The target is a STAS-like domain-containing protein from Bacteroides caecimuris.

Target sequence: MKEIKVDNLVTLHQGVIPNEGKPIYDQIKEALNKKEEVSLDFAGIELMTTAFLNVAIGNLYKDYSSDFIKQYLKLQNVSVENARRIKKVTDTAKLFYKDTALFEKNIKSILDGDIK

Starting binder: SSALSAELRILSILYFFLIRAIAEKREEEGRGRLSPEARRAARMVIRYAKRFIRRLMKKRKSAKDEKERESIRELIYQAAFLLDDLIELLYSQ

The predicted pose of the binder on its target:
């Protein structure tokens, strides 16, 4: 199993710069193309933004099904709060790439409220 | 449209400065908190981002070219993450 330590690829021990998500995305994509299991390790990372997580993980949903990603991509050392952020990103990405009408409904919900 | 893309870049710059301010403070102090000025700026950028996304959604609906509609849709997608991060940043204070 390939292991990717996020803390080795980001500045300030934080996942907040979207472009720093690109090397993570590239390494995951390489493993998925080989049908190899890959582990993404968030040890040492407390602060993460959804913009960063979309570049690193969300963009994978353009080319791979949710079932395929779940089969090969494993997440480690994720806080409850960061797990929630990752789910928000992956759910939004699924809608964006696979369900345009539901994506627009999701955006309207974000615009109309602070929590959805 | 190059005008809409430029507007997203402006939003991204404002977003970046706010996120970096909290990220650097957390690295130095272990716990980030926005100053009252930064909190006010975040609220202004959130309002701007919401107006921008609403305008994008209107323009997408009226666009006749499929390529233009998809381009606008990608801008909405990117802007939505910036907005969501700013909202979370403000309310986690």
């Amino acid at each position: 199993m390939k292991e990717i330590k996020v803390d080795n690829l980001v500045t300030l021990h934080q996942g907040v710069i979207p472009n720093e998500g690109k090397p993570i995305y590239d390494q995951i994509k390489e493993a998925l193309n080989k049908k190899e299991e890959v582990s993404l390790d968030f040890a040492g990372i407390e602060l993460m933004t959804t913009a960063f997580l979309n570049v690193a993980i969300g963009n994978l949903y353009k080319d791979y099904s949710s079932d395929f990603i779940k089969q090969y991509l494993k997440l480690q050392n994720v806080s409850v709060e960061n797990a929630r952020r990752i789910k928000k990103v992956t759910d939004t990405a699924k809608l964006f790439y696979k369900d345009t009408a539901l994506f627009e409904k999701n955006i309207k919900s974000i615009l109309d409220g602070d929590i959805k | 449209s190059s005008a809409l893309s430029a507007e997203l870049r402006i939003l991204s710059i404002l977003y970046f400065f706010l996120i970096r301010a909290i990220a650097e403070k957390r690295e130095e102090e272990g716990r980030g908190r926005l100053s009252p000025e930064a909190r006010r700026a975040a609220r202004m950028v959130i309002r701007y981002a919401k107006r921008f996304i609403r305008r994008l959604m209107k323009k997408r609906k009226s666009a006749k070219d499929e390529k233009e509609r998809e381009s606008i849709r990608e801008l909405i997608y990117q802007a939505a993450f910036l907005l969501d991060d700013l909202i979370e940043l403000l309310y986690s204070q």

All structures and effects described here are computed predictions, not measurements, and real binding may differ.

## Variant 1: R20Q, Y77L, L83M, E88P

On the binder's third helix, Tyr77 hydrogen-bonds to target Asn54 and packs against Thr92, Ala93, Phe96 and Phe103. Binder Leu83 touches target Ile110, and Glu88 forms salt bridges with target Arg84 and Arg85. Arg20, on the first helix, grazes target Ile17.

Swapping in these replacements is predicted to leave a far weaker binder. Gln20 gains a hydrogen bond and Met83 keeps its contact, but Leu77 loses target Thr92, Phe103 and the bond to Asn54. Pro88 forfeits the salt bridges and may distort the helix. Either loss could be responsible, and the starting design stays.

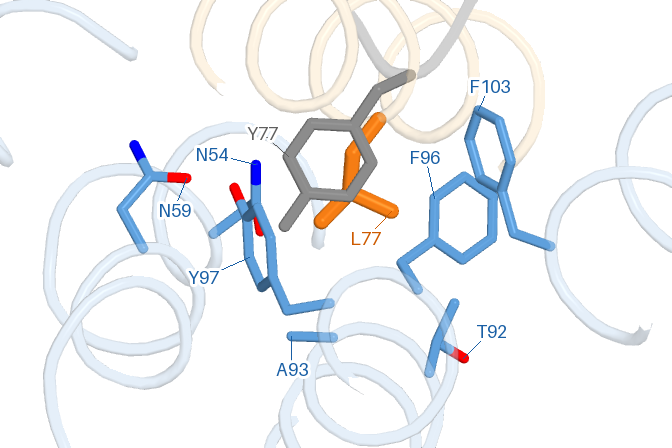
Y77L near target Asn54, Phe96 and Phe103, with the old side chain gray, the new one orange and target residues blue. Here and below, any dashes link polar atoms that lie close in one sampled model; the text follows the consensus of the predictions, so the two can differ.

## Variant 2: R26M, E27M, F81E, D85E

Binder Arg26 and Glu27 rest on target Leu47 and Leu12, respectively. Binder Phe81 lies among target Thr50, Ala51, Asn54, Val89 and Thr92, while Asp85 hydrogen-bonds to Thr50 and Ala51.

Should these be adopted, the target is expected to be held far more weakly. Glu81 loses all the ring's packing, and the longer Glu85 reaches target Arg85 but releases Ala51. Putting a charge where a nonpolar ring fits is a likely cost, though no replacement is isolated.

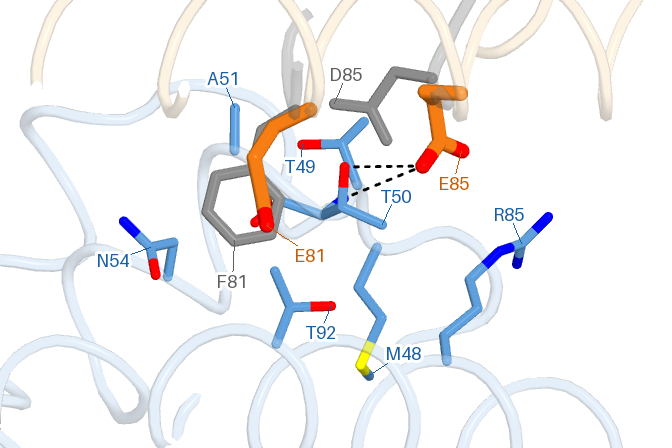
D85E and F81E beside target Thr50, Ala51, Asn54 and Arg85.

## Variant 3: R54K

Arg54, on the binder's second helix, leans on target Leu111 and hydrogen-bonds to its backbone.

With R54K on the binder, predicted binding is about level with the best design so far, which is retained. Lysine keeps the charge but only brushes Leu111, suggesting that the hydrogen bond contributes little.

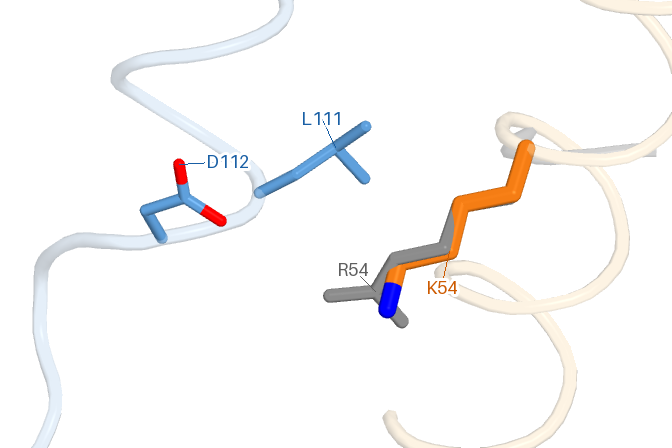
R54K beside target Leu111 and Asp112.

## Variant 4: Y15F, A23K, F81L, E88R

Binder Tyr15 hydrogen-bonds to target Thr49, and the backbone of Ala23 to target Gln14. Binder Phe81 sits between target Thr50 and Val89, and Glu88 pairs with target Arg84 and Arg85.

Swapping in this set leaves a much weaker binder in the prediction. Phe15 loses its contact, while Lys23 finds target Glu46. Leu81 no longer packs on target Thr50, Ala51 or Val89, and Arg88 faces the like charge of Arg84. Poorer filling and repulsion probably outweigh the new salt bridge, and the set is dropped.

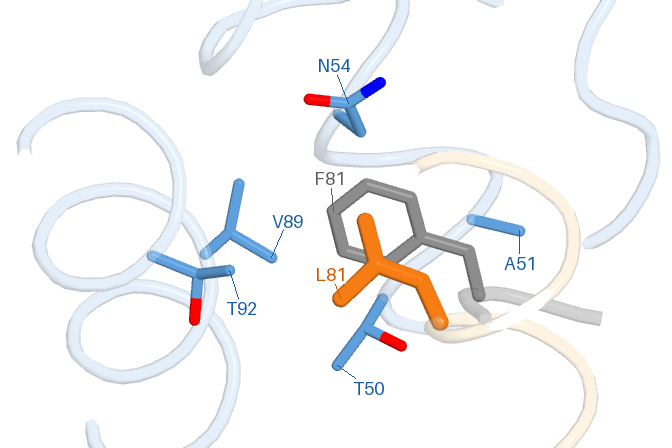
F81L among target Thr50, Ala51, Asn54, Val89 and Thr92.

## Variant 5: R26I

Arg26, on the binder's first helix, packs against Leu47 in a target loop and makes no salt bridge.

Should R26I be adopted, the model expects the target to be held more tightly, and this becomes the best design so far. Ile26 keeps the Leu47 contact, although binder Ala23 loses its bond to target Gln14. A compact nonpolar side chain plausibly suits leucine better than a flexible, charged one, but the contacts alone do not explain the gain.

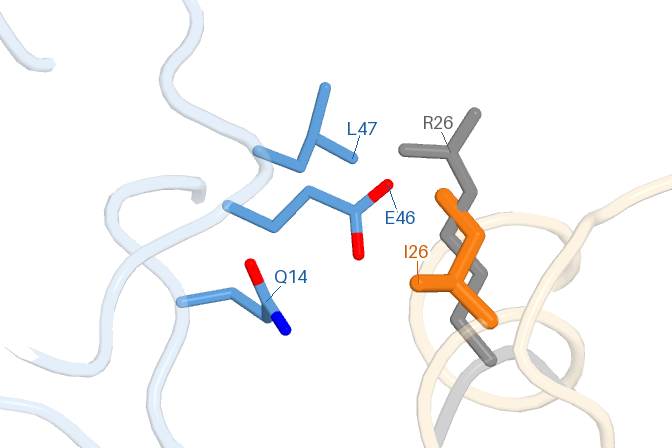
R26I near target Gln14, Glu46 and Leu47.

## Variant 6: R54K

In the design carrying Ile26, binder Arg54 still hydrogen-bonds to the backbone of target Leu111.

R54K on this binder leaves computed binding essentially flat and is not kept. Lys54 has only a glancing contact with Leu111, so the bond again looks dispensable.

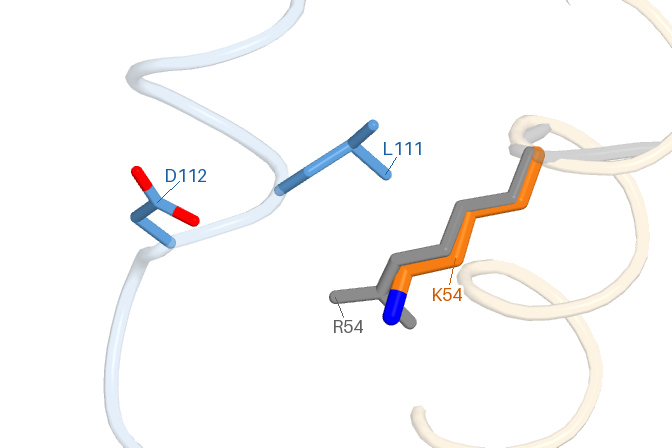
R54K with target Leu111 and Asp112.

## Variant 7: Y15R, F16T, E24Y, Y77H

Binder Tyr15 bonds to target Thr49, Glu24 touches target Leu12, and Phe16 has no lasting partner. Binder Tyr77 spans the site from target Asn54 to Phe103.

Swapping these in is expected to weaken the binder greatly. Arg15 moves to target Pro18, while Thr16 and Tyr24 make no stable contact. His77 keeps target Phe96 and Phe103 but loses Asn54, Thr92 and Ala93. The smaller, more polar ring probably fills this site poorly, though the other replacements may contribute.

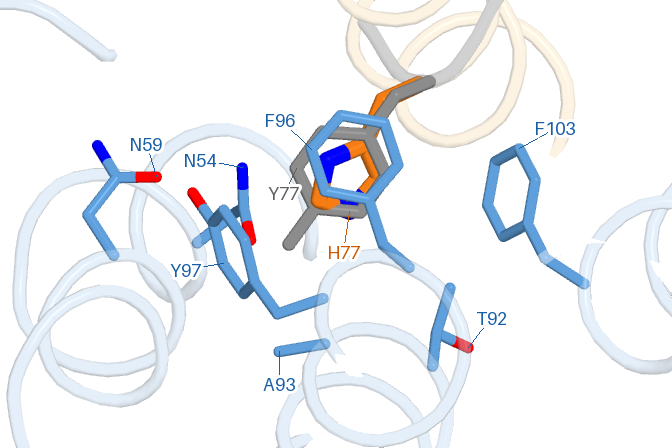
Y77H among target Asn54, Thr92, Ala93, Phe96 and Phe103.

## Variant 8: A23S, E27Q, D84F, E88D

Binder Ala23 touches target Val16, and Glu27 skims target Leu12 and His13. Binder Asp84 forms a salt bridge with target Lys88. Binder Glu88 pairs with target Arg84 and Arg85 but also lies near target Glu81.

Should these be adopted, a tighter hold on the target is predicted, and all are carried forward. Ser23 hydrogen-bonds to target Gln14, and Gln27 to the backbone of Leu12. Phe84 trades the salt bridge for packing on target Lys88, Thr92 and Ile110. The shorter Asp88 keeps its arginine partners while avoiding Glu81. Added packing and reduced repulsion are plausible reasons, but the credit cannot be divided.

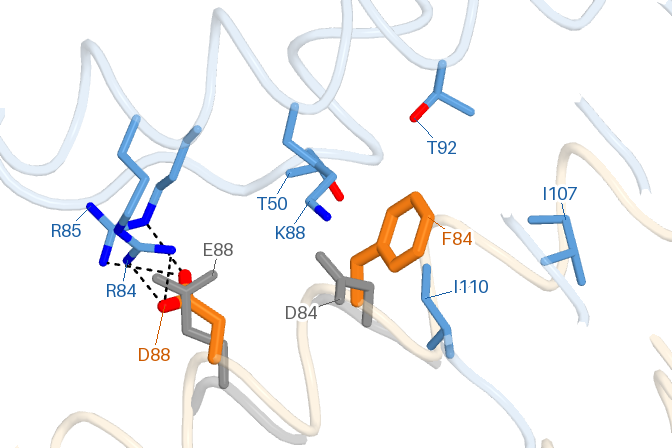
D84F and E88D near target Arg84, Arg85, Lys88, Thr92 and Ile110.

## Variant 9: F16A, R73L, I76V, Y91A

Binder Phe16 now rests on target Pro18, and Tyr91 on target Lys116. Binder Arg73 lies against target Phe96 and Thr100, bonding to the Phe96 backbone, while Ile76 packs on target Phe103 and Ile107.

With these replacements on the binder, modelled binding falls below the best design so far. Leu73 preserves the packing, but Val76 hardly reaches its partners, and both alanines give up the aromatic contacts. Trimming nonpolar surface is the likely cost.

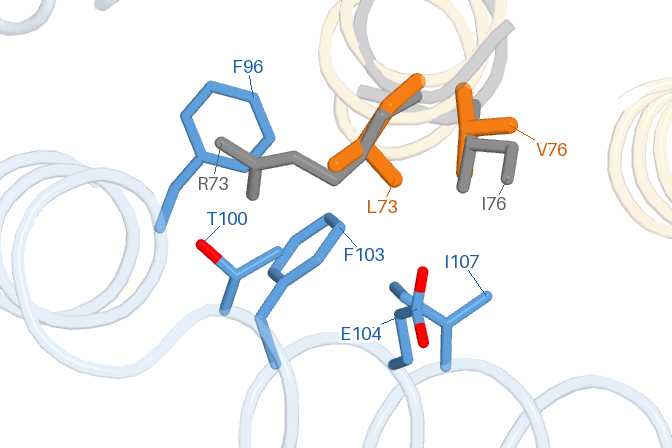
R73L and I76V beside target Phe96, Thr100, Phe103 and Ile107.

## Variant 10: Y15S, E24A, Q27A, E74S

Binder Gln27 bonds to the backbone of target Leu12. Binder Tyr15 now only grazes target Thr49 and Ala51, Glu74 brushes target Phe96, and Glu24 has no regular partner.

Swapping in these small residues is predicted to give about as good a binder, and they are not kept. Ala27 loses Leu12 and binder Ser23 loses its side-chain bond to target Gln14, while binder Phe16 picks up target Val16 and Ile17. These peripheral contacts appear minor or easily compensated.

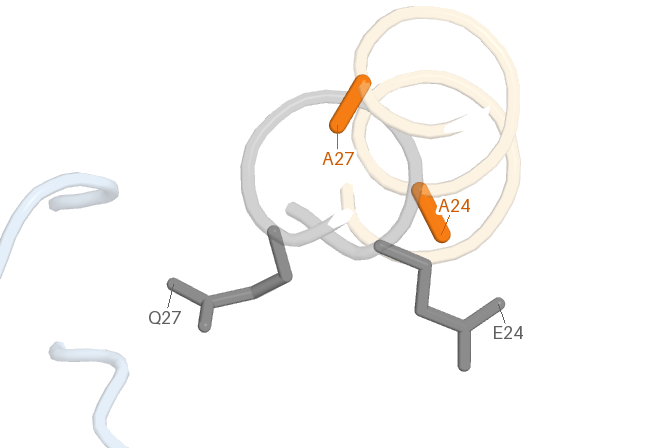
Q27A and E24A, with the old binder laid onto the new pose and no target residue near enough to draw.

## Variant 11: R60Y

Arg60, on the binder's second helix, lightly touches target Thr100 and Glu104.

Should R60Y be adopted, the target is expected to be held about equally tightly, so arginine stays. Tyr60 merely skims Thr100. The position probably lies too near the rim for a ring to bury useful surface.

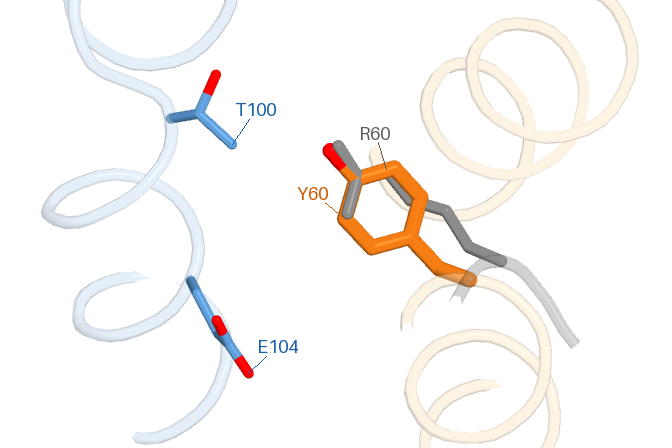
R60Y near target Thr100 and Glu104.

## Variant 12: S23P

Ser23, within the binder's first helix, hydrogen-bonds to target Gln14 through both backbone and side chain.

S23P on the binder brings predicted binding down from the best design so far. Pro23 makes no lasting contact, and binder Ile19, Ile26 and Gln27 each lose an interaction. Since bonds to Gln14 disappear without penalty in variants 5 and 10, the likelier cause is that proline, lacking an amide hydrogen, disturbs the helix.

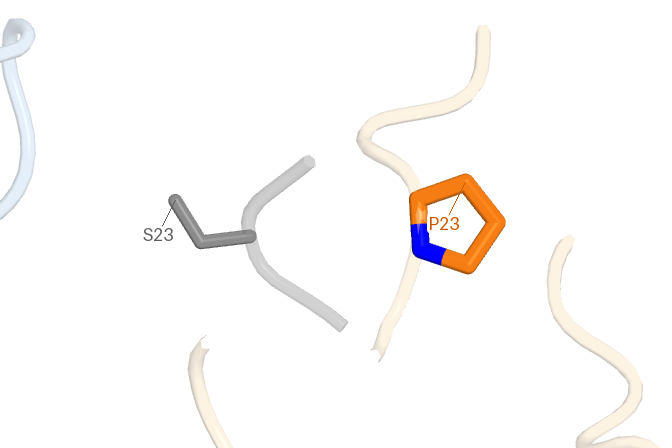
S23P, with the old binder superimposed on the new pose and no target residue close enough to show.

## Variant 13: R73L

Binder Arg73 lies across target Phe96 and Thr100 and bonds to the Phe96 backbone.

Swapping in R73L alone leaves a binder of similar predicted strength, and it is not retained. Leu73 loses the bond but keeps the packing and adds target Phe103. Nonpolar contact seems sufficient here, which points to the other replacements as the source of the decline in variant 9.

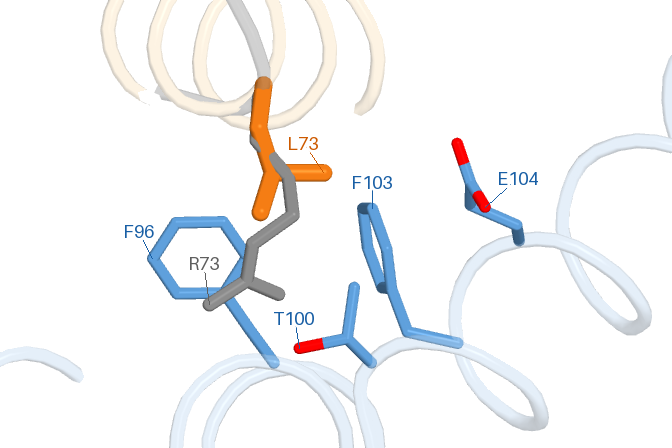
R73L beside target Phe96, Thr100, Phe103 and Glu104.

## Variant 14: R54K

In the best design so far, binder Arg54 both packs on target Leu111 and bonds to its backbone.

Should R54K be adopted here, the computed hold on the target is about the same, and arginine remains. Lys54 packs on Leu111 without the bond, so either long, basic side chain appears to serve.

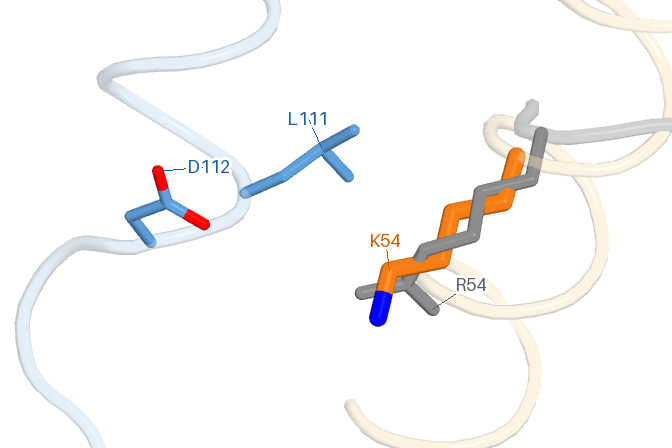
R54K next to target Leu111 and Asp112.

## Variant 15: I19N, R54N, Y77F, L90I

Binder Ile19 packs on target Val16 and Thr49, Arg54 engages target Leu111, and Leu90 grazes target Ile115. The hydroxyl of binder Tyr77 bonds to target Asn54.

With this set on the binder, expected binding drops far below the best design so far. Phe77 preserves the ring's packing but loses the hydrogen bond, while both new asparagines and Ile90 make only faint contact. The missing hydroxyl and the lost packing at binder position 19 are both plausible causes.

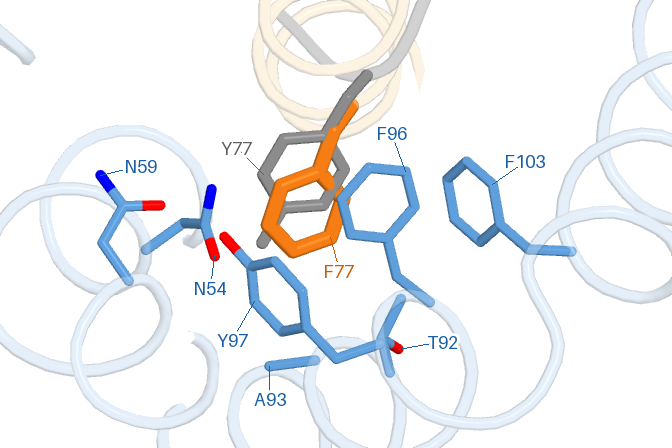
Y77F among target Asn54, Thr92, Phe96, Tyr97 and Phe103.

## Variant 16: D85N

Binder Asp85 packs on target Thr49 and Thr50, and hydrogen-bonds to the Thr50 side chain and the backbone of Thr50 and Ala51.

Swapping in D85N is predicted to leave a far weaker binder. Of those bonds, Asn85 keeps only the one to the Thr50 backbone. Target Thr50 and Ala51 begin a helix, where free backbone amides favor a negatively charged acceptor. Asparagine has the size but lacks the charge, while the glutamate of variant 2 has the charge but misses Ala51, so both properties probably matter.

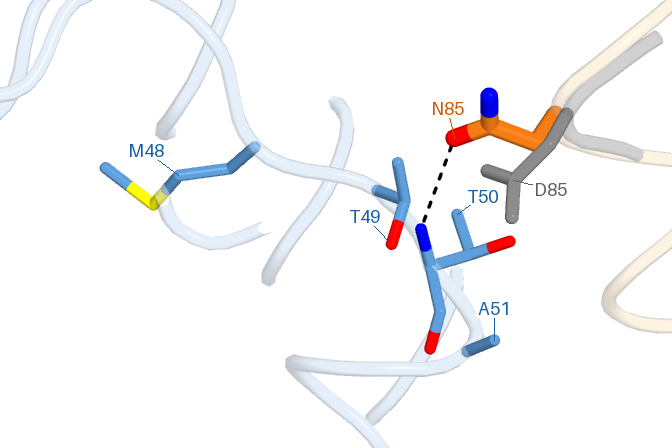
D85N beside target Thr49, Thr50 and Ala51.

## What the target wants

The best design overall is variant 8, which carries A23S, R26I, E27Q, D84F and E88D. It is predicted to bind better than the starting design, with a confidently modelled interface.

Final binder: SSALSAELRILSILYFFLIRAISEKIQEEGRGRLSPEARRAARMVIRYAKRFIRRLMKKRKSAKDEKERESIRELIYQAAFLLFDLIDLLYSQ

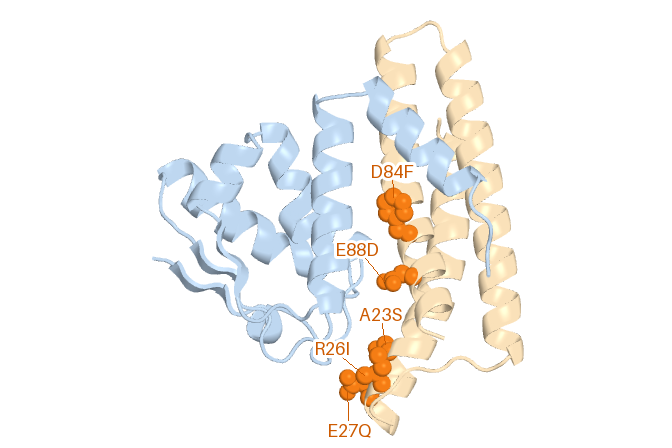
The whole final complex, with the target pale blue, the binder pale orange and side chains that differ from the start as orange spheres.

The predictions favor an interface carried by the binder's third helix. The clearest requirement is Asp85, capping the target helix at Thr50 and Ala51. Evidence from combined replacements supports Tyr77 between target Asn54 and Phe103, Phe81 against target Val89 and Thr92, and an acidic residue at binder position 88 facing target Arg84 and Arg85. Binder Ile76 and Phe84 extend the nonpolar surface toward target Ile107 and Ile110.

On the first helix, the predictions favor Ile26 against target Leu47 and, less certainly, Ile19 against target Val16. Binder positions 15, 24, 27, 54, 60, 73 and 74 tolerate at least some change. They disfavor proline within these helices, smaller or charged residues at binder positions 77 and 81, a positive charge at 88, and above all a neutral amide in place of Asp85.